The target is a cupin domain-containing protein from Actinomycetota, possibly one domain of a larger chain. Its binding site consists mostly of strands and loops, where charged side chains mingle with aromatic and aliphatic ones.

Target sequence: MTVMEPVNLFADEWDGGRDRPGWKWRRLDVGGRLGAELLGASLYELAPGEKTFPYHWHHAEEEWLLVLAGRPTLRSPEGEQELRPGDAVAFRRGPEGAHLVRNDTAEPARLLILSSEAEVEVAEYPDSGKVGVFSKHRRLLVREDAGVDYFDGED

The starting design is a helical minibinder of 68 residues: SLEEEKAKAKELAAKLKKQRKGEAKLTDEEKKRFGLDNEAQAMANVSKYSRLLGDEEAAVVNRYLPRH

Binder helix 1 meets target Asp15 and Gly32, helices 3 and 4 lie against the target stretch from Ser135 to Leu141, and the tail reaches target Phe53, Glu63 and Tyr125. All structures and outcomes here are computed, not measured, so read each binding effect as a prediction. Each variant carries binder substitutions and is compared with its parent sequence, the best design so far.

We begin with Arg20→Ser/Glu39→Asp. Binder Arg20, in helix 1, rests on target Gly32, and Glu39, in helix 3, forms a salt bridge with target Arg18. The variant is predicted to outbind the starting design and becomes the parent sequence. Ser20 hydrogen-bonds through its backbone to target Arg33, while Asp39 keeps the bridge and also packs against target Arg18. Shorter side chains may allow a closer fit, though neither substitution is tested alone.

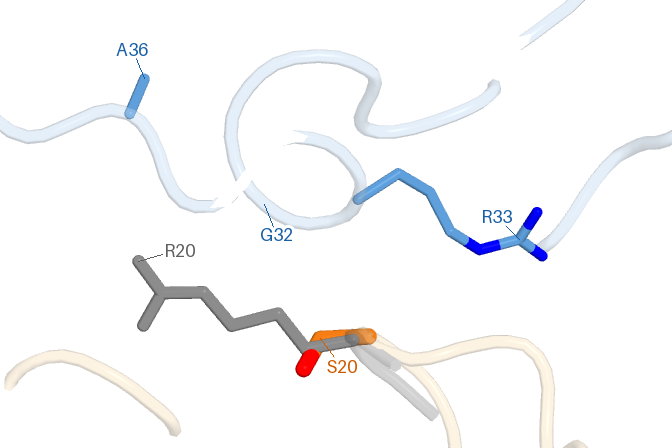
Arg20→Ser, with the old side chain gray, the new one orange, and target Gly32, Arg33 and Ala36 blue. Throughout, dashed lines are the polar contacts of just the one model drawn; the text counts only contacts that most of the models share.

Next comes Met43→Phe/Ser47→Asp/His68→Asn. In helix 3, Met43 touches target Arg139 and Leu141, and Ser47 bonds to that arginine's backbone. The terminal His68 contacts target Phe53, His56, Glu63 and Tyr125. The modelled hold on the target is tighter, and all three substitutions carry forward. Phe43 additionally covers target Phe134 and Leu140, Asp47 adds a salt bridge to target Arg138, and Asn68 preserves the hydrogen bonds to target Glu63 and Tyr125. Greater nonpolar burial and complementary charge could both contribute.

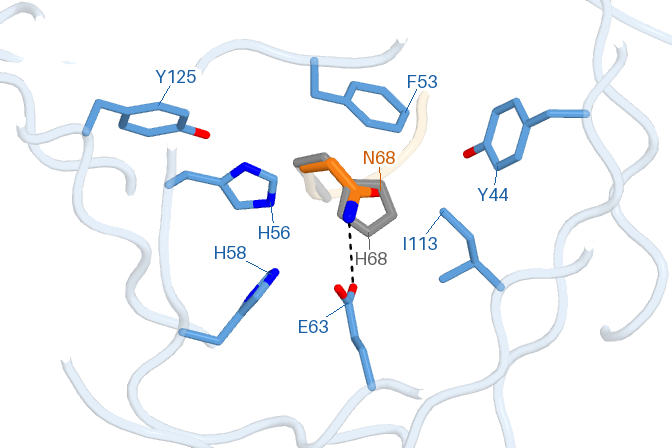
His68→Asn among target Phe53, His56, Glu63 and Tyr125.

In Gly22→Gln/Asp39→Glu/Asn68→Met, the original loop glycine grazes target Arg33, Asp39 currently pairs with target Arg20, and Asn68 bonds to target Glu63. The binder ends up with far worse predicted binding, so the parent sequence stays. Gln22 leans on target Arg33 and Glu39 pairs with target Arg18, but Met68 loses the bond to target Glu63, and helix 1 loses its bonds to target Asp15 and Arg33. Either loss could be responsible.

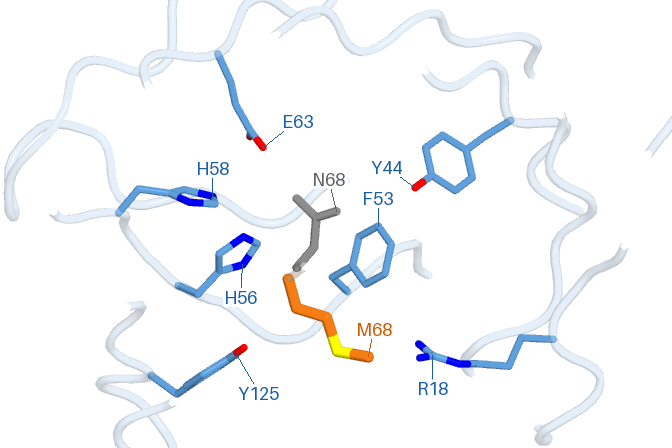
Asn68→Met near target Phe53, Glu63 and Tyr125.

Arg51→Lys/Pro66→Ala/Asn68→Ile alters a helix 3 arginine close to target Arg138, a tail proline lying on target Trp25, Arg27 and Phe53, and the same terminal asparagine. On assessment, the binder is expected to underperform the parent sequence. Lys51 touches target Arg138 but is still positive, Ala66 no longer reaches target Trp25, and Ile68 trades its hydrogen bonds for packing on target His56, His58 and Phe134. Nonpolar contact seems a poor replacement for the tail's polar bonds.

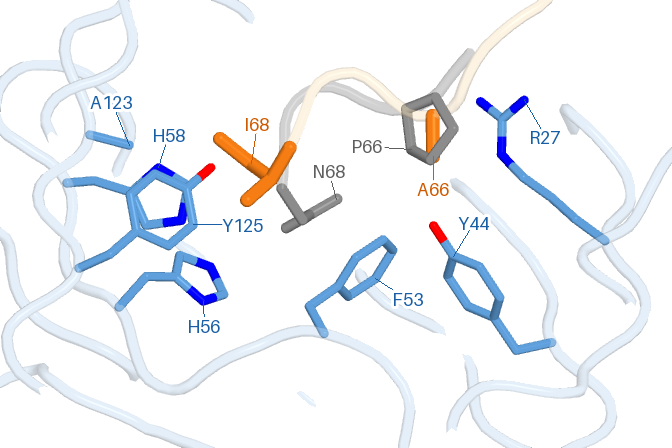
Pro66→Ala/Asn68→Ile with target Arg27, Phe53, His56 and His58.

Consider Glu5→Lys/Ser20→Arg/Glu30→Gln. Glu5 and Glu30, in binder helices 1 and 2, make no lasting contact, while Ser20 bonds to target Arg33. By prediction, the binder may well bind much as before, and the parent sequence is retained. The restored arginine pairs with target Asp29 and keeps a backbone bond to target Arg33. An extra salt bridge need not pay off, perhaps because both charges must shed water to form it.

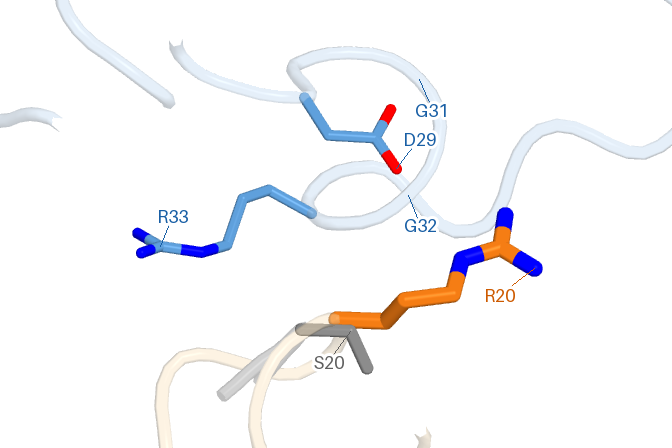
Ser20→Arg beside target Asp29, Gly32 and Arg33.

In Asn62→Ser/Arg67→Asn, the helix 4 asparagine being replaced bonds to target Ser135, Lys136 and Arg139, and the tail arginine contacts target Glu61, Ala118 and Phe134. The computed outcome for engagement is essentially no change, and neither substitution is adopted. Ser62 keeps a backbone bond to target Arg139, and Asn67 bonds to that same residue while giving up the salt bridge to target Glu61. New contacts may offset the lost ones.

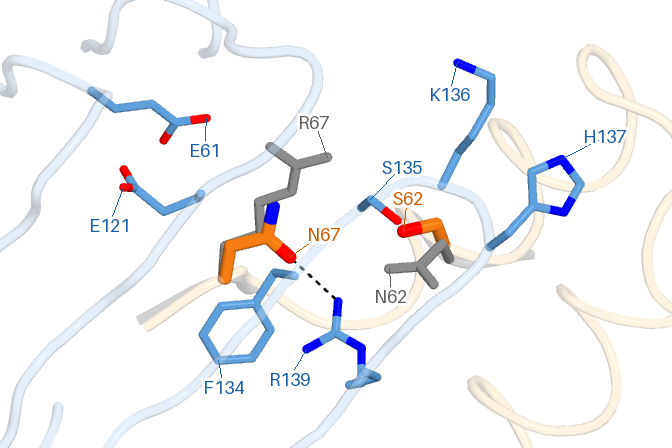
Asn62→Ser/Arg67→Asn with target Glu61, Phe134, Lys136 and Arg139.

Val46→Gln/Ser50→Thr changes helix 3, where Val46 touches target Arg139 and Ser50 both touches and bonds to target His137. This binder is predicted to fall short of the parent sequence. Both new residues keep those contacts, so the local picture does not explain the result. Elsewhere, binder Gln19 loses its bond to target Asp15, and binder Ala58 leaves target His137.

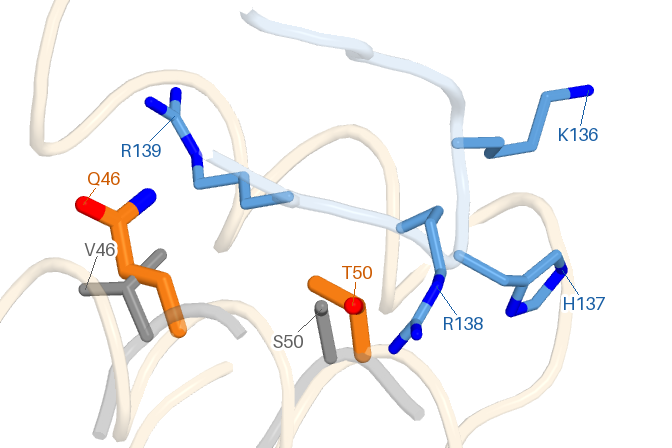
Val46→Gln/Ser50→Thr along target Lys136, His137, Arg138 and Arg139.

Ser50→Gly/Asn62→Ser revisits the serine against target His137 and the asparagine bonded to target Ser135, Lys136 and Arg139. The predicted effect is a tighter hold, making this the new parent sequence. Gly50 keeps the backbone bond to target His137, binder Leu53 gains another, and Ser62 still rests on target Lys136. Removing the side chain at position 50 may let the backbone settle closer. Ser62 also appeared in a neutral variant, which hints at a role for Gly50 without isolating it.

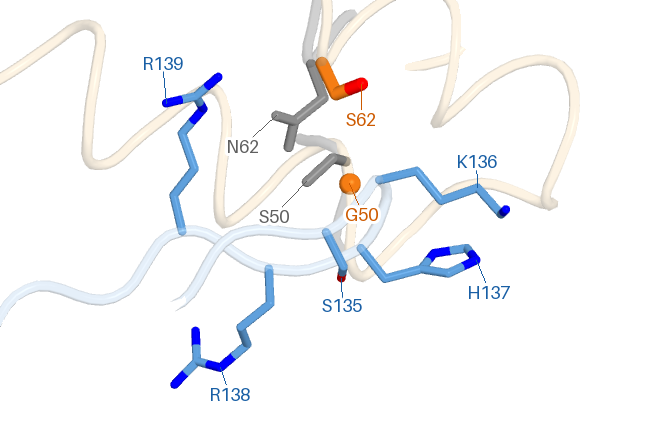
Ser50→Gly/Asn62→Ser beside the target stretch from Ser135 to Arg139.

With Lys21→Arg/Phe43→Asn, the residues replaced are a helix 1 lysine that brushes target Met1 and Arg33, and the ring covering target Phe134, Arg139, Leu140 and Leu141. Modelled binding ends up far worse. No reliable bound arrangement emerges, so new contacts cannot be described. Putting a small polar amide on a largely nonpolar patch is the likelier cause, since lysine to arginine is a conservative change.

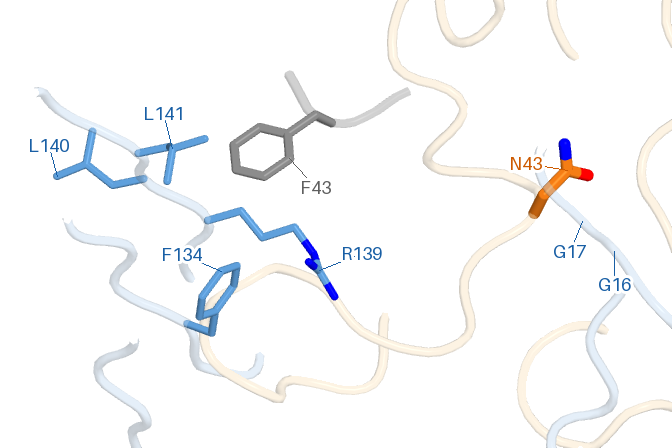
Phe43→Asn, laid onto the parent's pose, with target Phe134, Arg139, Leu140 and Leu141.

Phe43→Arg/Leu65→Phe replaces that same ring and a tail leucine that lies against target Arg139 and bonds to it through the backbone. In the computed assessment, the binder underperforms the parent sequence. Phe65 preserves the leucine's contacts, but Arg43 abandons the packing and sits near target Arg18 and Arg139. Charge repulsion probably compounds the lost burial.

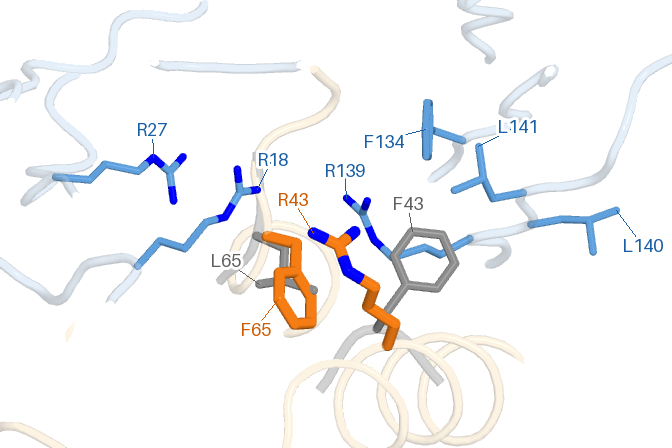
Phe43→Arg/Leu65→Phe near target Arg18, Phe134, Arg139 and Leu141.

In Gln19→Leu/Phe43→Tyr, the ring on the nonpolar patch gains a hydroxyl, and helix 1 gives up a glutamine bonded to the backbone of target Asp15. The binder is expected to bind less avidly. Leu19 touches that aspartate without bonding, while Tyr43 bonds to target Arg18 and retains only target Arg139 of its former neighbours. The hydroxyl may draw the ring off the patch, though the lost glutamine bond could also matter.

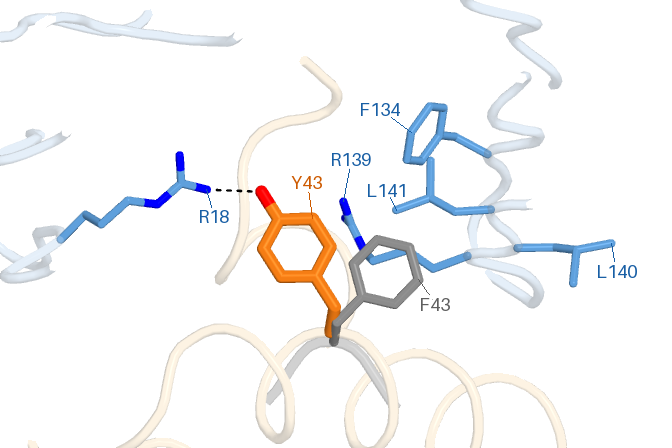
Phe43→Tyr with target Arg18, Phe134, Arg139 and Leu141.

Lys21→Ile/Asp39→Trp changes the lysine skimming target Met1 and Arg33 and the aspartate now paired with target Arg18. Predicted engagement is about unchanged, and the parent sequence stands. Ile21 touches target Met1, and Trp39 lies against target Arg18 and Trp25. The broad ring's packing apparently can stand in for the salt bridge.

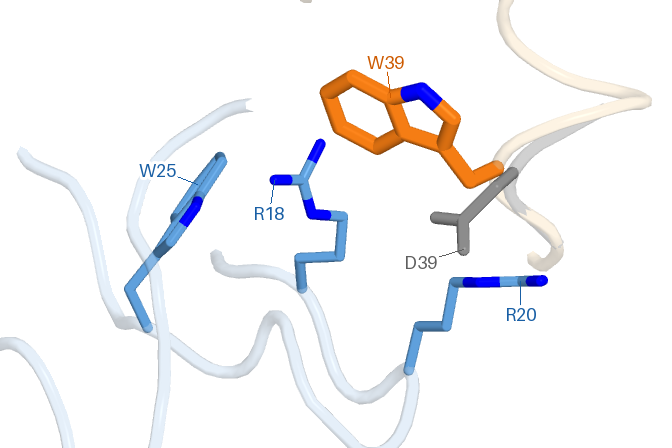
Asp39→Trp beside target Arg18, Arg20 and Trp25.

Asp39→Asn/Phe43→Met replaces the acid facing target Arg18 with an amide and returns methionine to the patch around target Leu141. The binder is predicted to trail the parent sequence by a wide margin. Asn39 hardly reaches target Arg18, and Met43 touches only target Arg139. Unlike tryptophan, asparagine offers little packing in exchange for the charge, so helix 3 plausibly loses two supports at once.

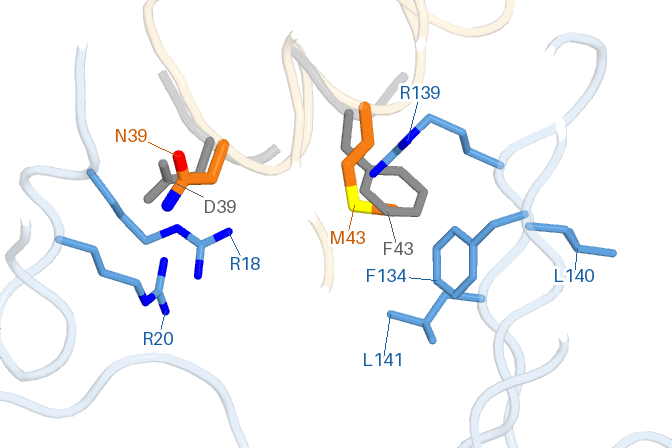
Asp39→Asn/Phe43→Met with target Arg18, Phe134, Arg139 and Leu141.

In Asp47→Gln/Leu65→Ile, both original residues contact target Arg139, and the aspartate also pairs with target Arg138. The modelled hold is looser. Ile65 behaves like leucine, and Gln47 keeps the bond to the target backbone but merely touches target Arg138. The missing salt bridge is a likely cause, although binder Phe43 also slips off target Leu140.

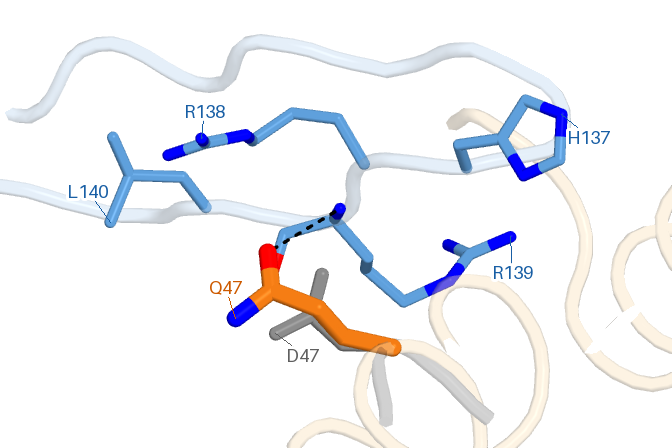
Asp47→Gln beside target His137, Arg138, Arg139 and Leu140.

Val46→Asp/Gly50→Gln/Arg67→Gly replaces a valine now only grazing target Arg139, the glycine bonded to target His137, and the arginine paired with target Glu61. Computed binding ends up far worse, with no dependable placement of the binder. Crowding at position 50, an awkward charge at 46 or an untethered tail could each contribute, but there are no contacts to decide among them.

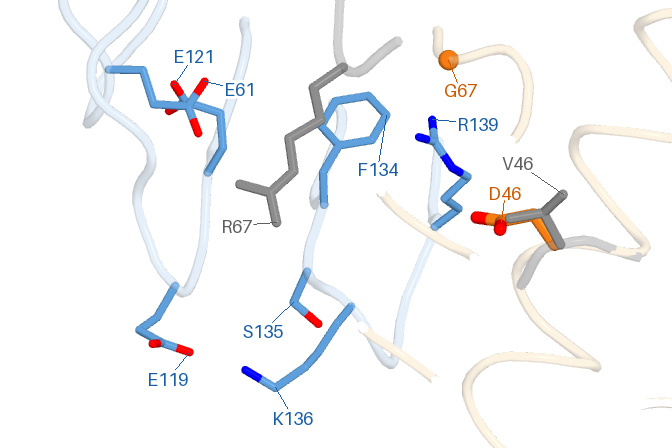
Val46→Asp/Arg67→Gly, laid onto the parent's pose, with target Glu61, Phe134 and Arg139.

Lys21→Ser/Leu65→Val/Pro66→Gly alters the lysine near target Arg33, the leucine on target Arg139, and the proline on target Trp25, Arg27 and Phe53. The binder is expected to bind far less avidly. Ser21 remains peripheral, Val65 loses its backbone bond, and Gly66 loses all the proline's packing. Binder Asn68 also lets go of target Glu63, suggesting that the rigid proline helps position the whole tail.

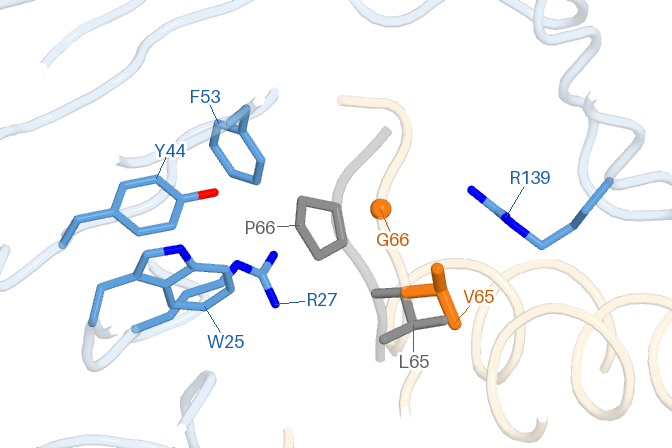
Leu65→Val/Pro66→Gly with target Trp25, Arg27, Phe53 and Arg139.

The best design overall carries Arg20→Ser/Glu39→Asp/Met43→Phe/Ser47→Asp/Ser50→Gly/Asn62→Ser/His68→Asn. It is predicted to bind far better than the starting design, and its interface is modelled with confidence.

Final sequence: SLEEEKAKAKELAAKLKKQSKGEAKLTDEEKKRFGLDNDAQAFANVDKYGRLLGDEEAAVVSRYLPRN

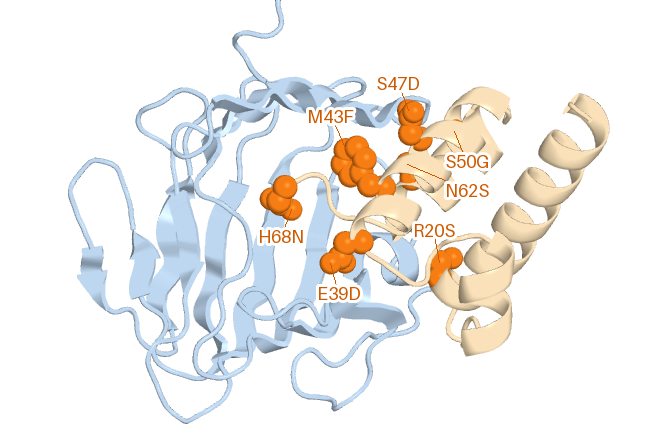
The final complex, with the target pale blue, the binder pale orange, and side chains that differ from the start as orange spheres.

The predictions favor a binder that surrounds the target stretch from Phe134 to Leu141, especially Arg139. On binder helix 3, that means phenylalanine at 43 for the nonpolar patch, aspartate at 47 facing target Arg138, and aspartate or tryptophan at 39 against target Arg18. Glycine at 50 together with serine at 62 suits the backbone bonding to target His137 and Arg139. In the binder's tail, they favor proline at 66 and a polar residue at 68 that bonds to target Glu63, while in helix 1, Gln19 supplies a bond to target Asp15.

The predictions disfavor polar or positive side chains at binder position 43, bulk at 50, a neutral amide at 47, a more flexible residue at 66 and a nonpolar one at 68. Because every variant combines substitutions, these preferences remain inferences, best supported where several variants agree, as at positions 43 and 68.